Fitting a minibinder to SsrA-binding protein

The site on this target poses a mixed chemical problem: strands bearing aliphatic and aromatic side chains lie beside lysine-rich loops and helices. A binder has to cover the nonpolar patches, find partners for exposed backbone groups and accommodate the surrounding charges. The target is the bacterial SsrA-binding protein, and the binder is a 90-residue miniprotein. All structures and binding outcomes described here are computed predictions, not measurements.

Target sequence: MNQQIAASNRKAYHEYHILDKYEAGIELLGSEVKSLREAKANLKESYVIIRKNQAWISGMHINPYSNTGHEGHDPVRNRRLLLNKKEIIKIKANLDQKGLTAIPLKLYFNNNGWAKLEIGLAKGKKIYDKKKSIKERDIKRDMQRELRDRSK

Starting binder sequence: SKEEAKKKFEELERKAEERLKELGKERGFNVNASIDFDLETGESDVIFSMTAPDDASDEEIPEVAKEIKKEARRILEKLKDLWEEENEDD

Folding the sequences together gives this model.
């Protein structure tokens, strides 16, 4: 996949089970698009809001484009996510009925140059981490090998 | 035992997620939060999303989010303290 990544929520991929994914358009100002081309955005502590059957991302930071100071955009303004009505209904249903959390995963430009936000429907991982799971598999494998040798 | 600690913290995580949902409900928001507490390291994280009521003001939405973040931070600090106490008894 040859997308240009502008920001990624790498912590989410490690700490949560991502059960479903949606690709949303995102309404941006011209100055914001320029900042994203330089990967000057941060998804940390951002969150998805649903209001009046529309989806928004809040808390996402896009650095100002002008050289030093204030220009035409608030770095943390709310930004509308472009999803069709069926997608919003499905997301809302999963949040309401299954208790899943909608989180931003990555912000990127697709092959046509359009800014997109990938949204995950997520829940927390269990107590096990990858390191512990690998260790447990190795121990189980060693035990099965030892039992086989002793049974001869 | 590890199994008793695991069950205890899973229950605390579930109760914390319910607490955050109730805090949002007091303001008319449907908040879904997910907490991940790593019993091996004591590191933690929380994510959330919100459904706002139709009549919520633009100012109310970030205000509620700030309240959710503050309470989540408090809960995670309490979980960390409990985790540290259980590891001190070794």
């Amino acid at each position: 996949m040859n997308q240009q990544i502008a920001a990624s929520n790498r912590k989410a991929y490690h700490e949560y089970h991502i059960l479903d994914k949606y690709e949303a358009g995102i309404e941006l100002l011209g100055s914001e698009v320029k900042s994203l081309r330089e990967a000057k955005a941060n998804l940390k502590e951002s969150y998805v809001i649903i209001r009046k059957n529309q989806a928004w991302i809040s808390g996402m930071h896009i650095n100002p484009y002008s050289n030093t100071g204030h220009e035409g955009h608030d770095p943390v303004r709310n930004r509308r996510l472009l999803l069709n009505k069926k997608e919003i209904i499905k997301i809302k249903a999963n949040l309401d009925q299954k208790g899943l959390t909608a989180i931003p995963l990555k912000l990127y430009f697709n092959n046509n140059g359009w800014a997109k936000l990938e949204i995950g429907l997520a829940k927390g991982k269990k107590i096990y981490d990858k390191k512990k799971s690998i260790k447990e598999r190795d121990i189980k494998r060693d035990m099965q090998r030892e039992l086989r040798d002793r049974s001869k | 035992s590890k199994e008793e600690a695991k069950k205890k913290f899973e229950e605390l995580e579930r109760k914390a997620e319910e607490r955050l949902k109730e805090l949002g409900k007091e303001r008319g928001f449907n908040v879904n939060a997910s907490i991940d507490f790593d019993l091996e390291t004591g590191e933690s994280d929380v994510i959330f999303s919100m459904t706002a009521p139709d009549d919520a003001s633009d100012e109310e939405i970030p205000e509620v989010a700030k309240e959710i973040k503050k309470e989540a931070r408090r809960i995670l600090e309490k979980l960390k303290d409990l985790w540290e106490e259980e590891n001190e008894d070794d």

In the starting model, the binder's second strand pairs with the target strand running from Val48 to Ile50. Its first strand reaches target Tyr16 and the region from Leu95 to Thr101. The binder's first helix touches target Ile127, and its second lies against target Tyr47, Ile49 and Arg51. Every mutation is in the binder, and each variant is built on and compared with the incumbent, the best design so far.

Asp45Glu leaves predicted binding essentially unchanged. On the binder's second strand, the aspartate rests against target Lys11, makes a backbone hydrogen bond to target Tyr16 and sits near the like charge of target Glu15. The longer glutamate keeps only the Lys11 contact. Relief from repulsion may offset the lost bond, and the starting design remains the incumbent.

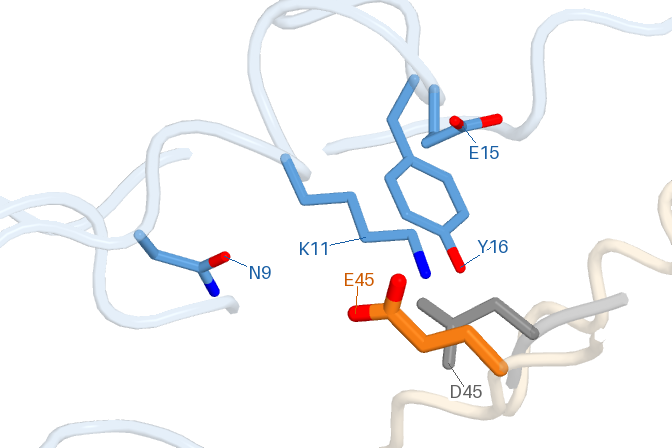
Asp45Glu beside target Lys11, Glu15 and Tyr16, with the old side chain in gray, the new one in orange and target residues in blue. Each close-up shows one of several predicted models, with close polar atoms joined by dashes; the text goes by what most predictions agree on, which may be fewer bonds.

Asn32Met ranks worse. This first-strand asparagine hydrogen-bonds to the backbone of target Leu95 and Leu100 and lies against Leu95 and Gly99. Methionine retains the Gly99 contact and a main-chain bond to target Thr101, but its side chain cannot replace the amide's hydrogen bonds. Leaving those target backbone groups without their partner is a plausible cost.

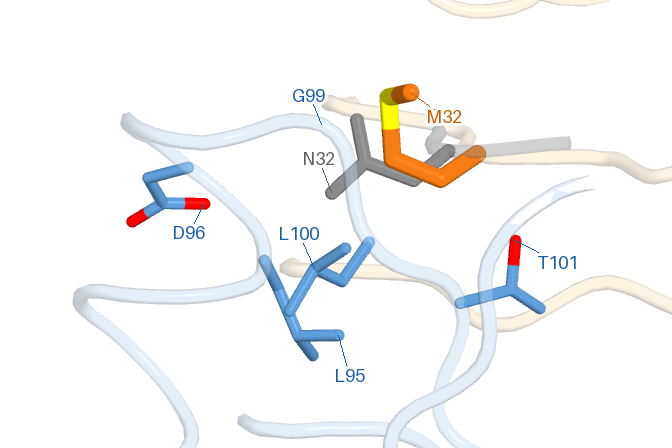
Asn32Met with target Leu95, Gly99, Leu100 and Thr101.

Phe48Leu + Ala52Arg ranks far worse. In the incumbent, Phe48 on the second strand lies against target Tyr47, while Ala52, in the following loop, pairs its backbone with target Ile50 and touches target Arg51. The variant cannot be placed reliably on the target, so there are no new contacts to read. Losing an aromatic ring or bringing one arginine next to another could each be harmful, and the pair does not separate them.

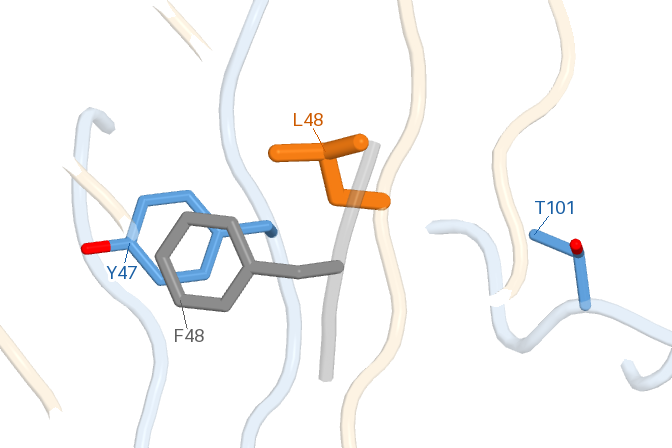
Phe48Leu with target Tyr47 and Thr101.

Asn32Val is predicted to impair binding. Valine fits against target Gly99, Leu100 and Thr101 and preserves the main-chain bond to Thr101, but the side-chain hydrogen bonds disappear, along with the contact to target Leu95. A long and a short nonpolar residue both fall short here, which suggests that the amide matters more than size.

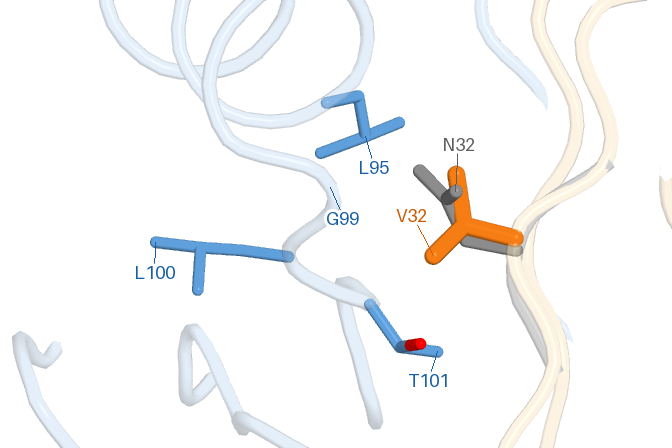
Asn32Val near target Leu95, Gly99, Leu100 and Thr101, with the old binder laid onto the new pose.

With Asp54Met, predicted binding is about the same. The loop aspartate touches target Lys52 without forming a salt bridge, and methionine touches the same residue. The negative charge seems to contribute little, and the mutation is not kept.

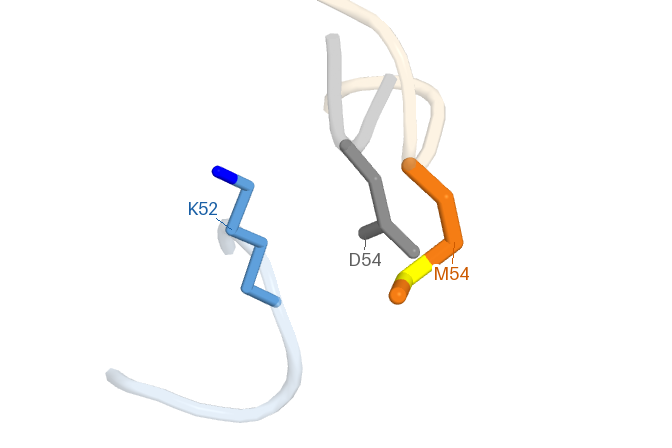
Asp54Met beside target Lys52.

Glu10Asn + Asp36Val ranks better. On the first helix, Glu10 lies against target Ile127, whereas the asparagine only grazes target Lys126. On the first strand, Asp36 presses against target Glu15 and Tyr16, putting like charges close together. Valine keeps these neighbors, removes the repulsion and also reaches target Gly124. That is an attractive explanation, especially as valine suits a strand, but the gain belongs to the pair. Both mutations pass into the new incumbent.

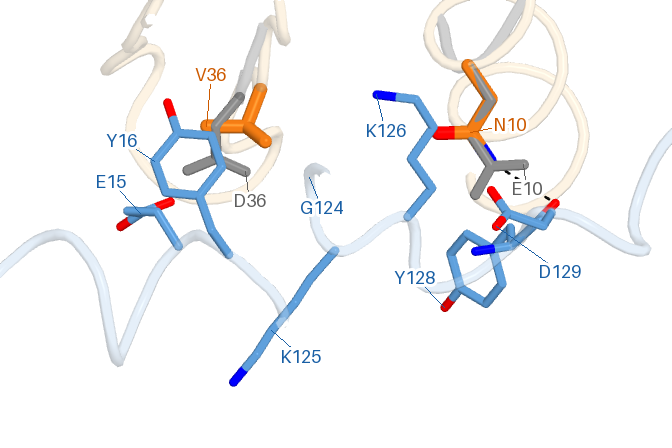
Glu10Asn + Asp36Val near target Glu15, Tyr16, Gly124 and Lys126, with the old binder laid onto the new pose.

Asp45Phe + Asp54Lys reduces predicted binding. In this incumbent, binder Asp45 forms a salt bridge with target Lys11 and a hydrogen bond with target Tyr16. Phenylalanine lies against target Lys11 and Glu15 and bonds to Tyr16 through its backbone, but the salt bridge is gone. In the loop, the new lysine keeps little of the aspartate's contact with target Lys52, whose charge it shares. Either change could account for the decline.

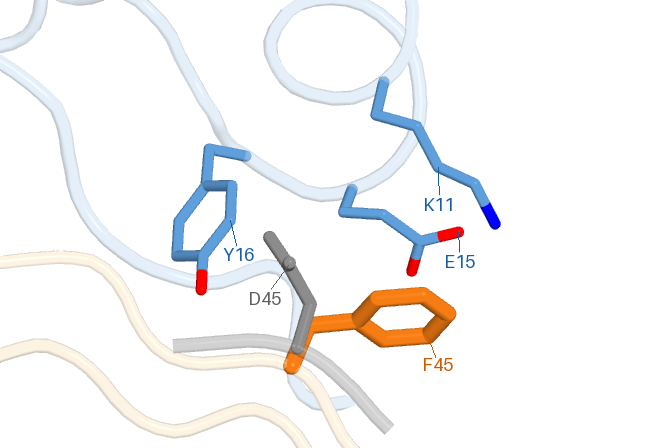
Asp45Phe with target Lys11, Glu15 and Tyr16.

Ala52Leu ranks below the incumbent. Leucine preserves the backbone pairing with target Ile50 and the contact with target Arg51, and adds one with target Ile49. However, neighboring binder Thr51 loses touch with Ile50, and binder Asn32 comes away from target Leu100. The extra bulk may disturb how the strands sit, which would also fit the earlier result involving arginine here.

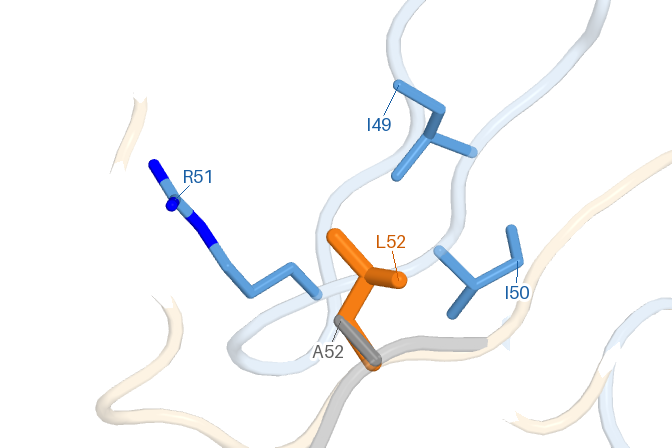
Ala52Leu with target Ile49, Ile50 and Arg51.

Ile61Asn is predicted to weaken binding. From the second helix, the isoleucine rests on target Ile49 and Arg51, whose long side chain offers nonpolar surface as well as charge. Asparagine reaches only Ile49 and gains no hydrogen bond. A small polar group is probably a poor cover for this patch, and it is also less favorable in a helix.

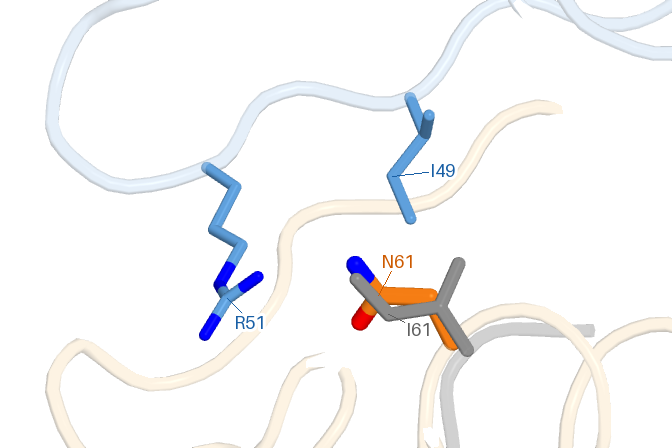
Ile61Asn with target Ile49 and Arg51.

Val36Asp + Thr51Val ranks level with the incumbent. Restoring the aspartate brings back the like charge beside target Glu15 and gives up target Gly124. On the second strand, valine keeps threonine's contact with target Ile50 and extends to target Lys92 and Leu95. Better packing at 51 may cancel a penalty at 36, or neither may matter much, so the earlier gain still cannot be assigned to Val36. The incumbent stays.

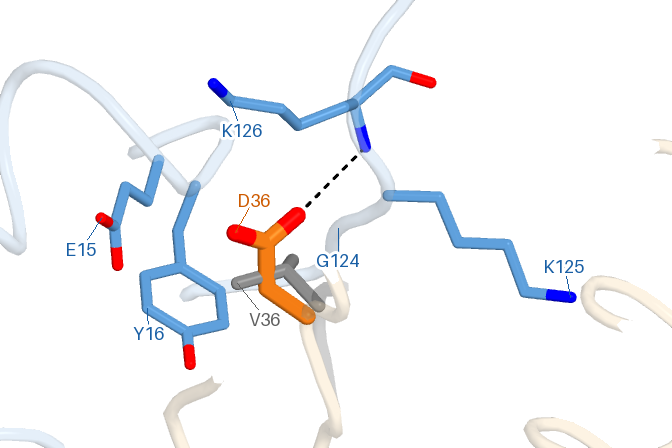
Val36Asp near target Glu15, Tyr16 and Gly124.

Ile47Gln is predicted to improve binding. This second-strand isoleucine contacts target Tyr16, Thr101 and Ile103, and glutamine keeps Tyr16 and Ile103 with no new hydrogen bond evident. Elsewhere, binder Lys6 and Asn10 settle against target Ile127 and Lys126, while binder Asn32 trades its hydrogen bonds to the target Leu95 and Leu100 backbone for packing on Leu95. Those bonds are evidently dispensable in this setting. A flexible, unbranched side chain may let the binder seat differently, though the contacts do not clearly explain the gain. Gln47 is carried forward into the new incumbent.

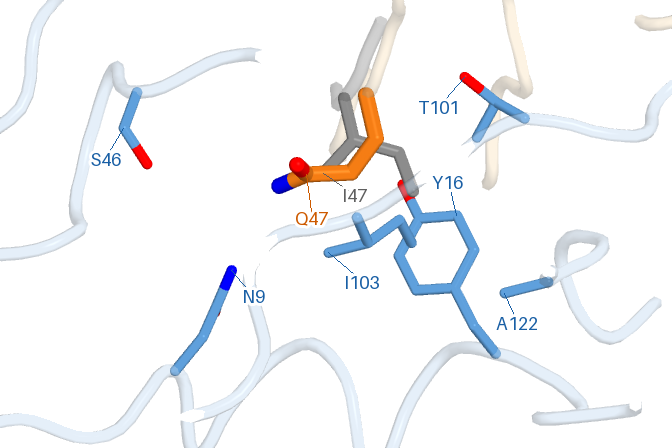
Ile47Gln with target Tyr16, Thr101 and Ile103.

Glu13Gln makes no appreciable difference to predicted binding. The first-helix glutamate forms a salt bridge with target Lys126, whereas glutamine has no lasting contact with the target. Exposed ion pairs often contribute little because water solvates both partners well, and that may apply here. Glu13 stays.

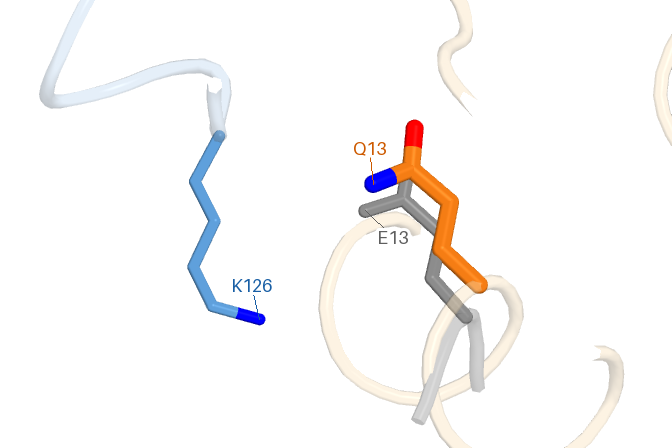
Glu13Gln beside target Lys126.

Ser34Phe ranks worse. The first-strand serine touches target Tyr16 and hydrogen-bonds to the backbone of target Gly99 and Gly124. Phenylalanine loses these bonds while spreading across target Tyr16, Thr101, Ile103 and Ala122 to Gly124. Binder Val36 also parts from Gly124, and binder Glu13 loses its salt bridge. Although the ring touches more of the target, it probably crowds a space better served by a small hydroxyl group.

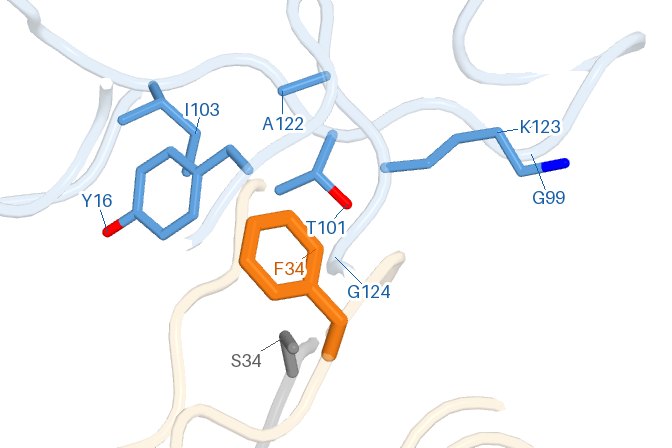
Ser34Phe among target Tyr16, Gly99, Thr101, Ile103, Ala122, Lys123 and Gly124.

Lys6Glu + Ser49Gln is predicted to impair binding. On the first helix, position 6 exchanges packing on target Ile127 for a salt bridge with target Arg137. On the second strand, Ser49 lies against target Val48 and Ala102 and hydrogen-bonds to Thr101 and the Ala102 backbone. Glutamine keeps side-chain bonds to these partners and adds one to the Val48 backbone, but the main-chain bond to Thr101 goes. Binder Asn32 also loses its hold on target Leu95 and Thr101, and binder Leu39 leaves Ile127. The new polar contacts apparently do not repay these losses.

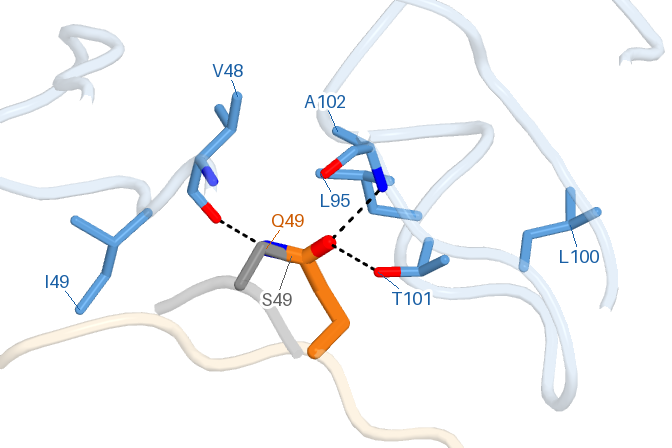
Ser49Gln in the paired variant, with target Val48, Leu95, Thr101 and Ala102.

Ser49Gln alone leaves the ranking about where it was. Here glutamine lies against target Val48, Leu95 and Ala102 and retains the main-chain bond to target Thr101, while serine's side-chain hydrogen bonds are lost. Added packing may compensate for them. The mutation is tolerated but not adopted.

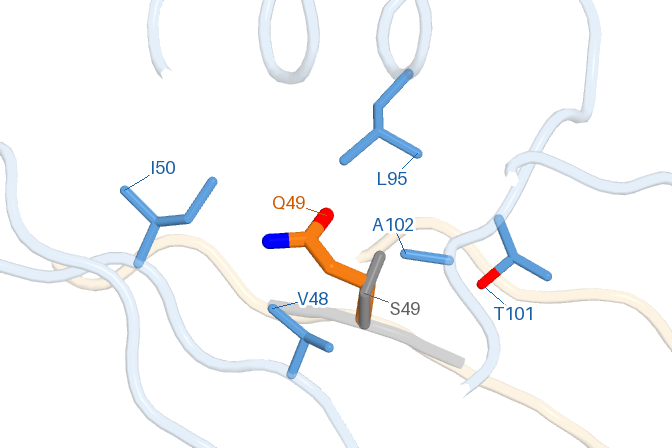
Ser49Gln with target Val48, Leu95, Thr101 and Ala102.

With Lys6Glu alone, predicted binding is unchanged. The side chain moves from target Ile127 to Tyr128, without the Arg137 salt bridge. Since neither single mutation reproduces the decline of the pair, that decline seems to depend on combining them. The incumbent keeps Lys6.

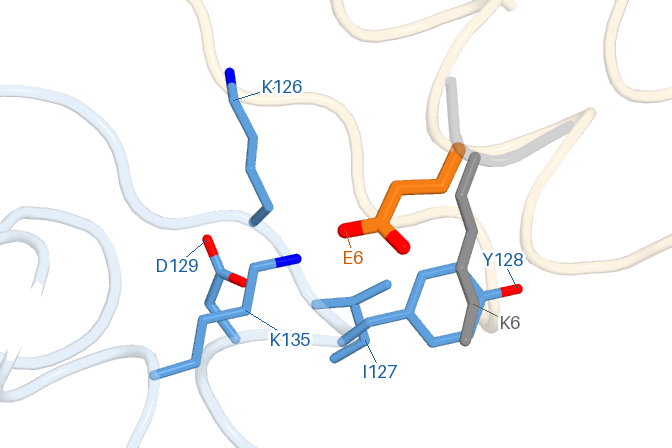
Lys6Glu near target Lys126, Ile127 and Tyr128.

Asn10Arg ranks about the same as the incumbent. Asparagine rests against target Lys126, while the positively charged arginine scarcely reaches it. The binder shifts, its Lys6 and Leu39 leave target Ile127, and its Asp38 loses a salt bridge with target Lys130. That these losses cost so little suggests this edge of the interface is adaptable. Asn10 is retained.

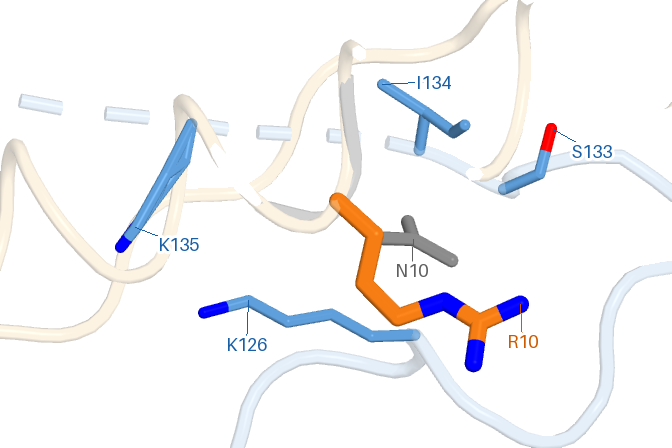
Asn10Arg near target Lys126, with the old binder laid onto the new pose.

Glu18Asp is neutral for predicted binding. The first-helix glutamate only brushes target Lys98, and the shorter aspartate makes no persistent contact. Elsewhere, binder Ile35 gains a backbone hydrogen bond to target Lys126, while binder Asn10 and Asp38 lose their contacts with target Lys126 and Lys130. Position 18 appears peripheral, and the incumbent stands.

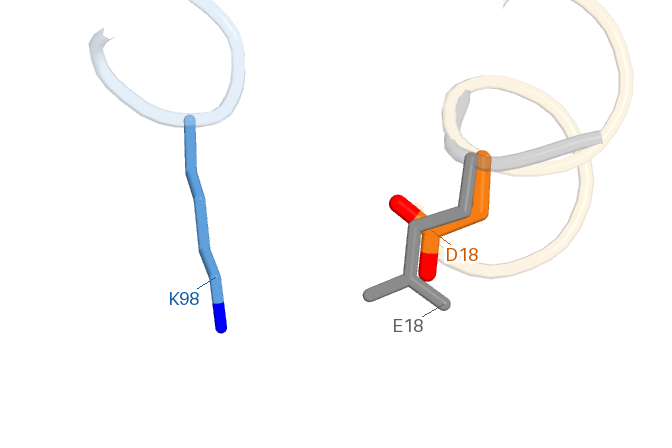
Glu18Asp near target Lys98.

The best design overall carries Glu10Asn + Asp36Val + Ile47Gln. It ranks far better than the starting design, and its interface is predicted with confidence.

Final binder sequence: SKEEAKKKFNELERKAEERLKELGKERGFNVNASIVFDLETGESDVQFSMTAPDDASDEEIPEVAKEIKKEARRILEKLKDLWEEENEDD

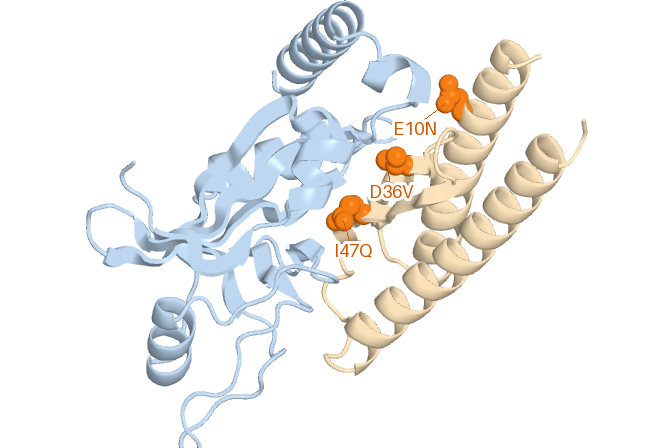
The final complex, with the target in pale blue, the binder in pale orange and the side chains that differ from the start as orange spheres.

The predictions favor a binder that pairs the backbone of Met50 and Ala52 with target Val48 and Ile50, and keeps a hydrophobic residue such as Ile61 over target Ile49 and Arg51. Binder Phe48 against target Tyr47 is prudent to keep, although it is never changed alone. Near target Tyr16, they favor a small serine at binder position 34 and glutamine over isoleucine at 47. Asparagine at 32 is preferred to nonpolar residues beside the target's Leu95 to Thr101 segment. Asn10 and Val36 are favored as a pair, which keeps an acid away from target Glu15, and an acidic residue at 45 is a reasonable partner for target Lys11.

The changes to avoid, by these predictions, are bulk at binder positions 34 and 52, nonpolar replacements at 32, a small polar residue at 61, and Glu6 together with Gln49. Positions 6, 10, 13, 18, 49 and 54 each tolerate the single mutation tried there, but extra packing or a new salt bridge is no guarantee of better predicted binding.